Minibinder variants against a PqqD family protein from Nocardioides

Target sequence: MSWETGVIQRQPGVVEAPFDEVLVVLNEDLDYLGLDEVGQRIWEILDEPRTLDAVVGTLLDEYDVERADCERDVTAFLDALAEHKLVARA

Starting binder sequence: QSLSIKNLKNATLEEKAFVLYILARIIEEYLERLREGKGSSSFYVSKKFLERFIEIAEEIAKEIDDLEEFARLVAKAAKRLKVIGVPLRRRKQ

Predicted starting complex, target first:
């Protein structure tokens, strides 16, 4: 899925709960994933719909990473979330 | 292949126990918000959520004898939880 156009948003009805050091995010069909620390930060950024550039820009301010590497890794992360119907492009 | 519980009838007992536990944690967070006076629109617990919680709890009650067995199933499923993220290091201060 291409995330370079439009906005990224959480699917309606997705809920979350802490479990140990991870955040479990779960959709209305009970499909779920655990998110590690950076995954939790991206999820927090998506509290409102965001463009890919906005998500990546926020991460570049907070983490020691090159833009191209960040974009690739965030894209793969978003693909995994979308596969579990946790996010979509609007 | 996803290890999610897309089809409740095909989910393992461990997966059902894990989801039931997570749903209970979600209810706990909702109660915490109510005690703090934060009936925020950003946190929503639907009738559909309650229906799914009851359904899973009934299935669990048919299959296990006590809460110790339930806890063991949750712990077993937790070891199989798929955790994803992005491998980044925070900027130094």

The site spanned two areas of the target: a strand surface including Val15, Phe19, Val22, Val24 and Leu30 to Leu35, and a helical region including Val38, Ile42, Asp73 and Phe77, bordered by a loop at Tyr63 to Val65. The 93-residue binder set its helices against the strands and ran its C-terminal loop along the target's helices.

All structures and effects described here came from computation, not from experiment. Every change was made in the binder, and each variant was compared with the template, the best design up to that point.

With E29M, V83G and G85E, the complex was predicted to be more loosely bound. Met29, in the first helix, added contact with target Ala17, but in the C-terminal loop Gly83 lost valine's packing against target Val22, Gly34 and Asp36, and Glu85 only grazed Asp36. Binder Leu81 and Lys82 also lost packing, suggesting a loosened loop. The template was kept.

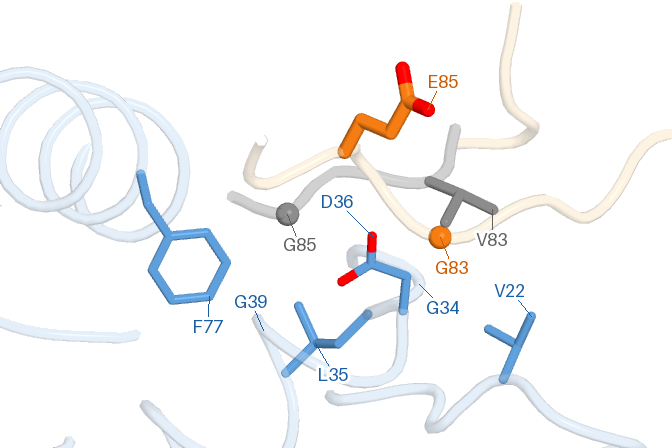
V83G and G85E near target Val22, Gly34, Asp36 and Phe77, with old side chains in gray, new ones in orange and target residues in blue. Throughout, dashed lines are the polar contacts of just the one model drawn; the discussion ignores those that don't recur across predictions.

Following E29D, L81Y and R90W, modelled binding was weaker. Asp29 lost contact with target Pro18, and Tyr81 left target Tyr32 for Phe19 and Val22. Trp90 gave up arginine's salt bridge to target Glu37 and settled against Val38, Tyr63 and Val65, while binder Leu88 lost Val38 and Tyr63. The large ring may have displaced an existing anchor.

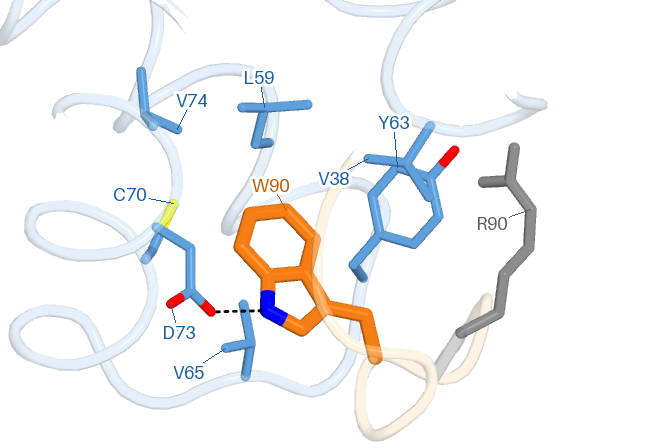
R90W near target Val38, Tyr63, Val65 and Asp73, with the old binder laid onto the new pose.

A variant carrying L23K, I56M and L81Y was predicted to fall far behind the template. It could not be placed reliably on the target, so its contacts were unknown. In the template, Leu23 in the first helix lay against target Leu26 and Leu30, a greasy patch likely to suit lysine poorly, though any of the changes could have contributed.

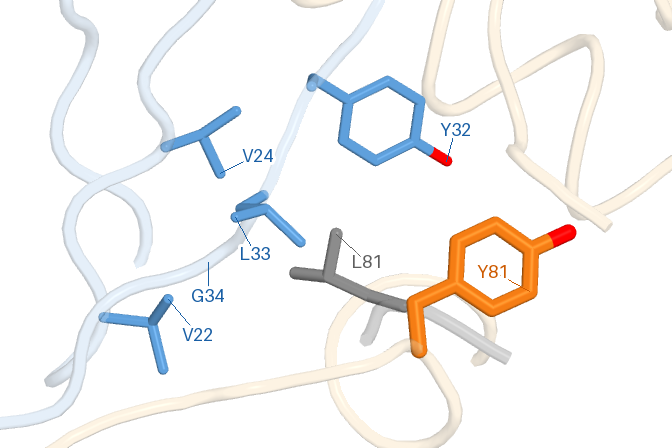
L81Y near target Val22, Val24, Tyr32 and Gly34.

Against the template, L81A was computed to be worse. Binder Leu81 had rested on target Tyr32 and Gly34, and alanine made no steady contact. This isolated change suggested that the position needed enough hydrophobic bulk to cover the surface beside the glycine.

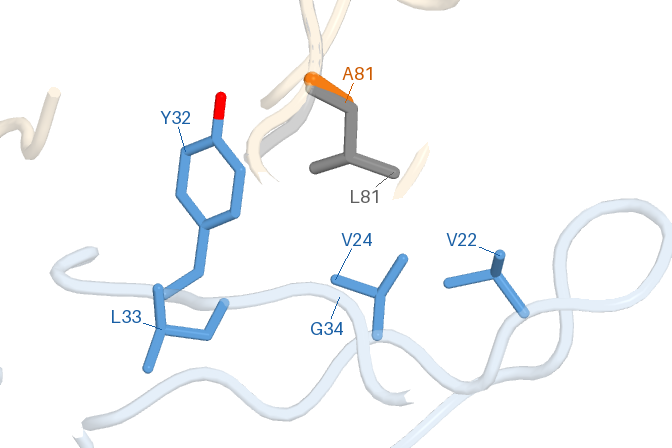
L81A near target Val24, Tyr32 and Gly34.

With L3F, I5V and K82R, the modelled complex seemed about as tightly bound. In the N-terminal loop, Phe3 gained packing on target Leu30 and Tyr32, while the shorter Val5 nearly lost Leu30. Arg82 kept the backbone hydrogen bond to target Gly34 and added a hydrogen bond to target His84. Gains and losses may have cancelled, and the template stayed.

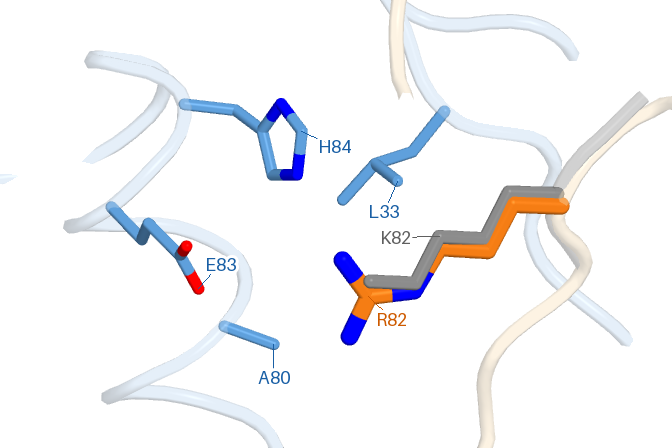
K82R near target Leu33, Glu83 and His84.

Following K6E, A75E and K82L, predicted binding was about as strong as before, and the changes were not kept. Glu6 lost contact with target Asp31, and position 75 in the third helix stayed off the interface. Leu82 preserved both the packing on target Leu33 and the backbone bond to Gly34, so a positive charge appeared dispensable there.

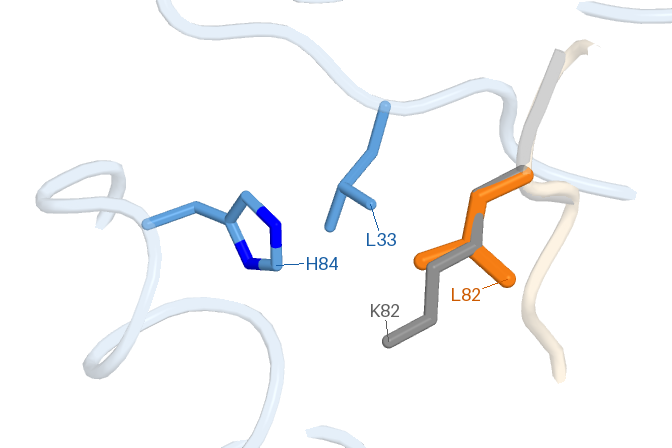
K82L near target Leu33 and His84.

When V83L was introduced, the template remained the better predicted binder. Leucine kept valine's contacts and added target Leu35, but binder Val86 lost target Ile42. The longer side chain may have shifted the loop at its neighbor's expense.

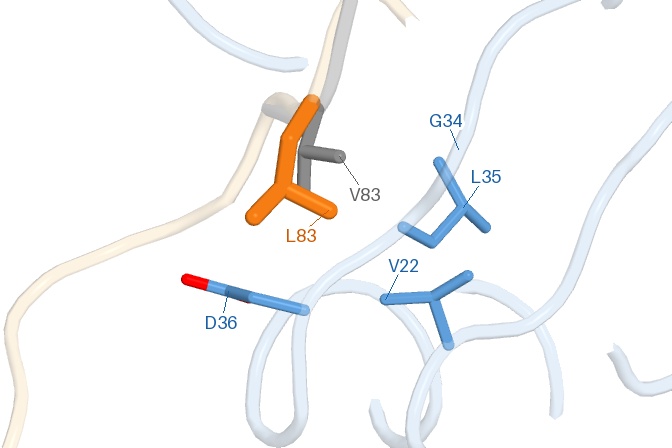
V83L near target Val22, Gly34, Leu35 and Asp36.

Relative to the template, F49L was computed to be better. Phe49, in the second helix, had made no steady target contact, whereas leucine packed against target Val15 and Glu28. The smaller, more flexible side chain probably fitted this edge of the site more easily. This variant became the template.

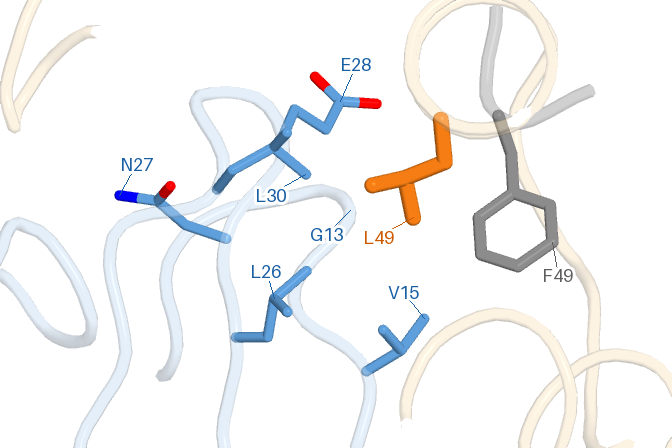
F49L near target Gly13, Val15, Leu26 and Glu28.

With Y21I, I84H and V86N, the complex was predicted to be far more loosely bound. Ile21 in the first helix retained little of tyrosine's contact with target Phe19. Binder His84 lost isoleucine's packing on target Leu35 and Leu81 and its backbone bond to Asp36. Asn86 hydrogen-bonded to target Asp36 but withdrew from Ile42, Asp73 and Phe77. Polar groups probably suited this largely hydrophobic groove poorly, although neither was tried alone.

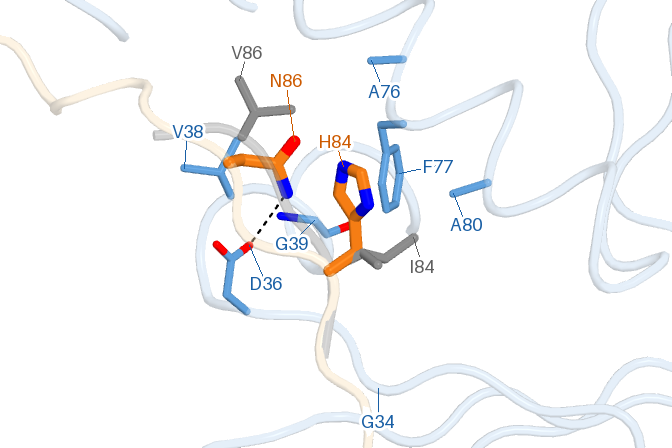
I84H and V86N near target Gly34, Asp36, Val38 and Phe77.

Following K6D, L81D and P87S, modelled binding was much weaker, and no dependable pose emerged. Lys6 and Pro87 had only brushed the target, making the replacement of binder Leu81 by a short, charged side chain beside target Tyr32 the likeliest cause.

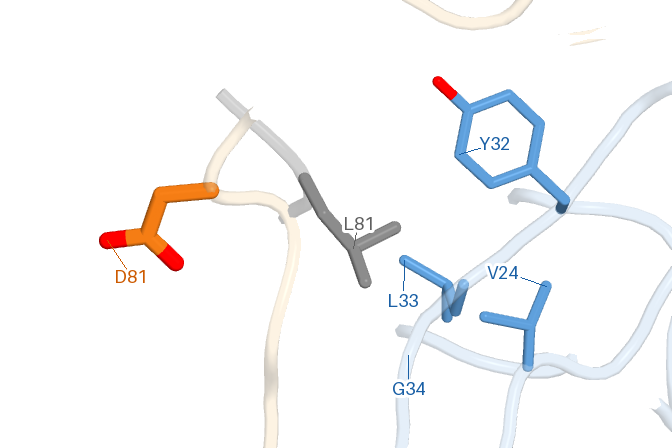
L81D near target Val24, Tyr32 and Gly34.

Once V83R was made, the variant roughly matched the template in predicted binding and was not adopted. Arginine kept contact with target Val22, lost Gly34 and Asp36, and formed a salt bridge with Glu21. The charge pair may have compensated for the lost packing.

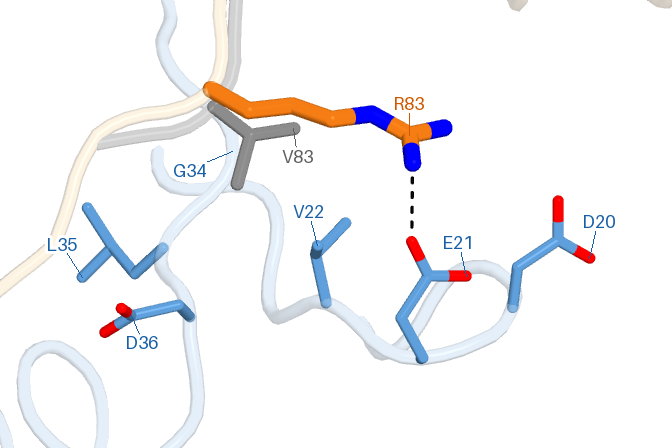
V83R near target Asp20, Glu21 and Val22.

Compared with the template, A78V, V83P and L88Q together were computed to be far worse. Val78 in the third helix still touched target Phe19. Pro83 lost target Gly34, and binder Leu81 lost its packing too. Gln88 abandoned the patch formed by target Val38, Tyr63 and Val65, which plausibly preferred a nonpolar partner.

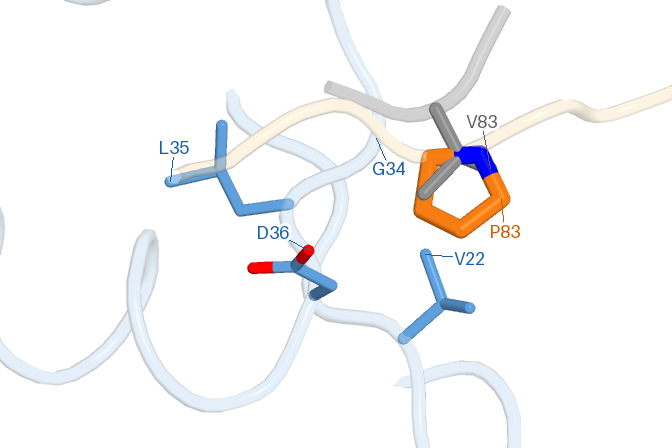
V83P near target Val22, Gly34, Leu35 and Asp36.

With S2P, L3N and V86P, the modelled complex seemed more tightly bound. Pro2 only grazed target His84, but Asn3 packed on target Tyr32 and formed a backbone hydrogen bond with it, where leucine had made no steady contact. Pro86 kept valine's contacts with target Val38, Ile42, Asp73 and Phe77 and may have stiffened the loop. Their individual effects were unresolved, and all three entered the template.

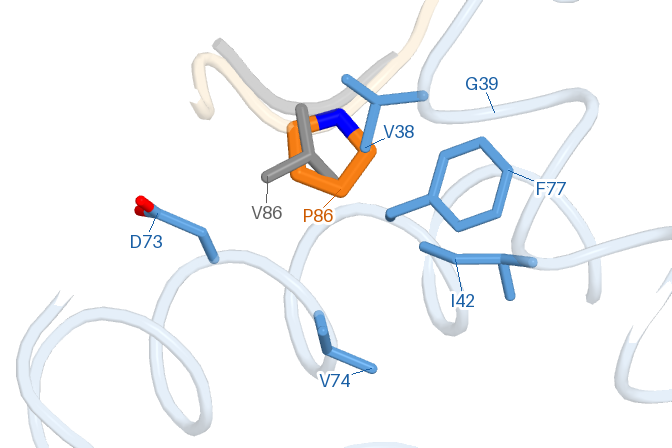
V86P near target Val38, Ile42, Asp73 and Phe77.

Following I22N, L81E and L88M, predicted binding was far weaker. Asn22 in the first helix lost target Phe19, and Glu81 lost Tyr32 and Gly34. Met88 kept leucine's contacts and added target Cys70, so the two polar replacements on the strand surface were the more likely cause.

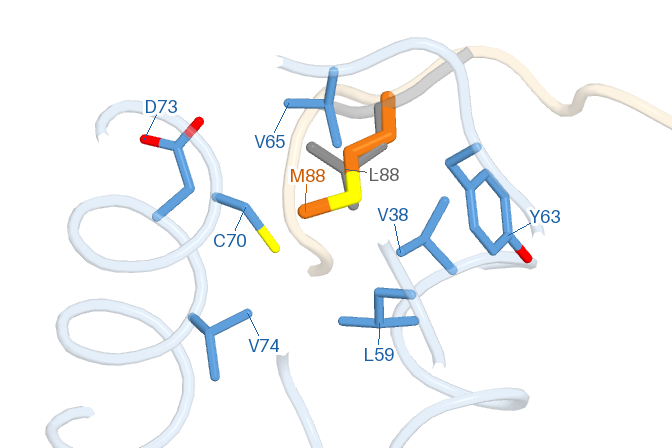
L88M near target Val38, Leu59, Tyr63, Val65 and Cys70.

When L23F, K82Y and P87R were introduced, the variant was predicted to be about level with the template, which was retained. Phe23 made no steady contact, but leucine had by then only grazed target Leu26. Arg87 had less contact with target Asp73 than proline had. Tyr82 kept the packing on target Leu33 and the backbone bond to Gly34, again suggesting a tolerant position.

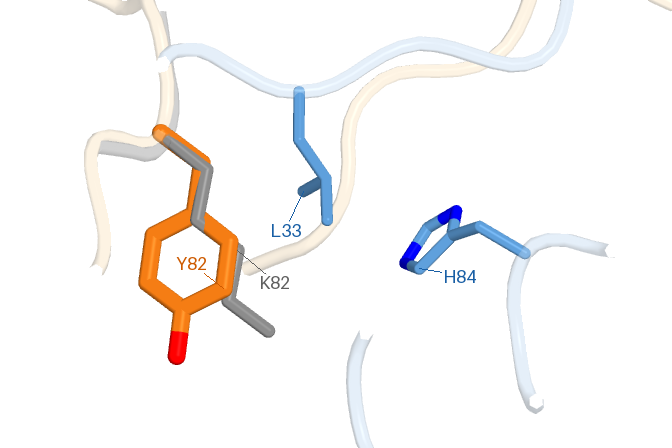
K82Y near target Leu33 and His84.

Against the template, Q1S was computed to be about equivalent and was not kept. The N-terminal glutamine had scarcely reached target Asp31, and serine made no steady contact, so little was at stake.

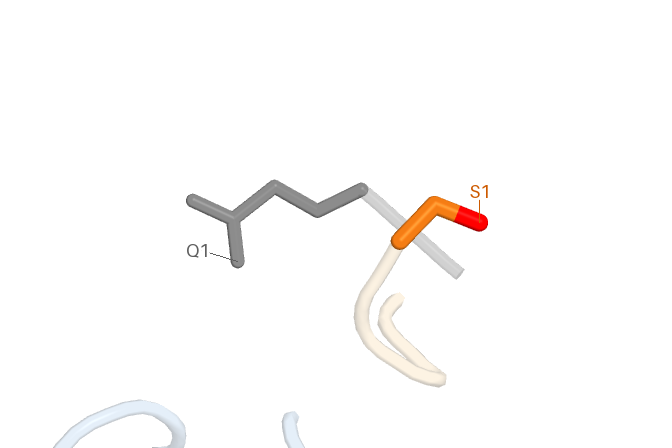
Q1S, with the old binder laid onto the new pose and no target residue close enough to draw.

With N3L, L81E and R89Y, the complex was predicted to be much more loosely bound. Leu3 lost the backbone bond and packing with target Tyr32, and Glu81 also left Tyr32. Tyr89 gave up its backbone bond to target Asp64 and turned toward Val38, Tyr63, Val65 and Asp73. These new contacts apparently could not offset the losses.

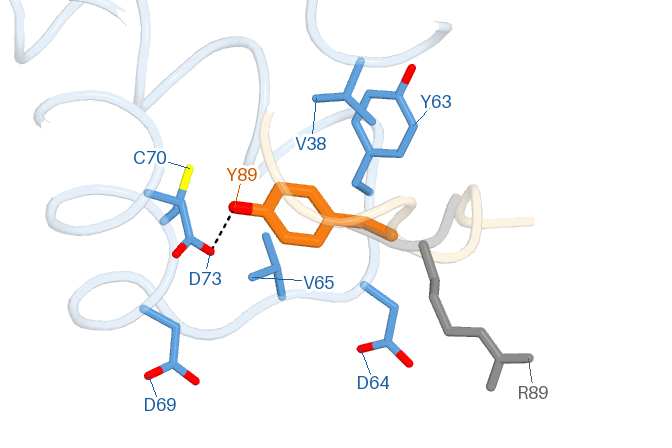
R89Y near target Val38, Tyr63, Asp64, Val65 and Asp73.

Following Q1S, L31E and R52K, modelled binding was stronger, and all three changes were carried forward. In the second helix, Lys52 exchanged arginine's packing on target Leu30 for a hydrogen bond to the backbone of Glu28. Position 31 in the binder's first helix made no steady target contact with either side chain. Since Q1S alone had been neutral, the gain probably involved the new bond or an indirect effect of Glu31.

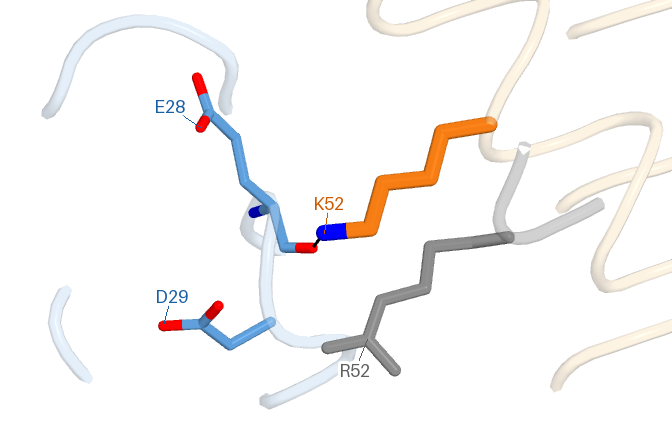
R52K near target Glu28 and Asp29, with the old binder laid onto the new pose.

When S4N was made, the variant roughly matched the template in predicted binding and was not adopted. Both side chains only skimmed the target near Asp31, consistent with a peripheral position.

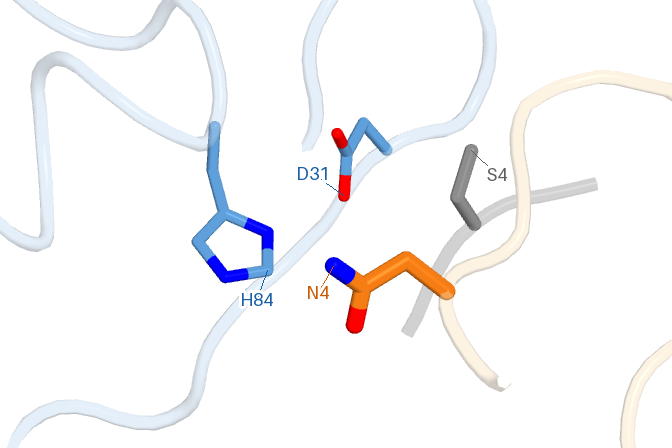
S4N near target Asp31 and His84, with the old binder laid onto the new pose.

The best design overall carried Q1S, S2P, L3N, L31E, F49L, R52K and V86P. It had a confidently modelled interface and was predicted to bind far better than the starting design.

Final binder sequence: SPNSIKNLKNATLEEKAFVLYILARIIEEYEERLREGKGSSSFYVSKKLLEKFIEIAEEIAKEIDDLEEFARLVAKAAKRLKVIGPPLRRRKQ

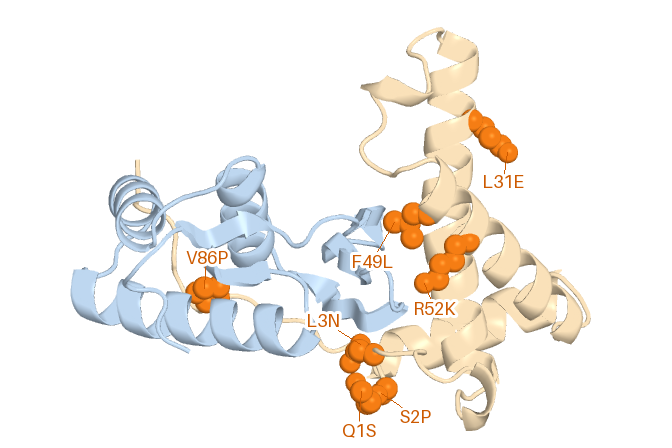
The whole final complex, with the target in pale blue, the binder in pale orange and side chains that differ from the start as orange spheres.

The predictions favored a binder that covered the target's strands with hydrophobic side chains and laid an extended loop along its helices. On the strands, binder Phe18, Tyr21 and Ile22 covered the area around target Phe19 and Val24, leucine was preferred to phenylalanine at binder position 49, and Asn3 and Lys52 accompanied predicted gains. In the loop, the favored pattern was leucine at 81 against target Tyr32 and Gly34, isoleucine at 84 and a compact nonpolar residue at 86 against target Phe77, and leucine at 88 against target Val38, Tyr63 and Val65. Backbone hydrogen bonds to target Gly34, Asp36, Glu62 and Asp64 held this loop, and binder Arg90 paired with target Glu37 and Glu62.

Binder positions 1, 4 and 82 appeared tolerant, and position 83 accepted valine or arginine but did worse with leucine. The predictions argued most consistently against replacing binder Leu81, since every variant that did so fell behind. With less certainty, because the changes came in groups, they also disfavored polar residues at binder positions 22, 84, 86 and 88, glycine or proline at 83, and aromatic rings at 89 or 90 that rearranged the tail.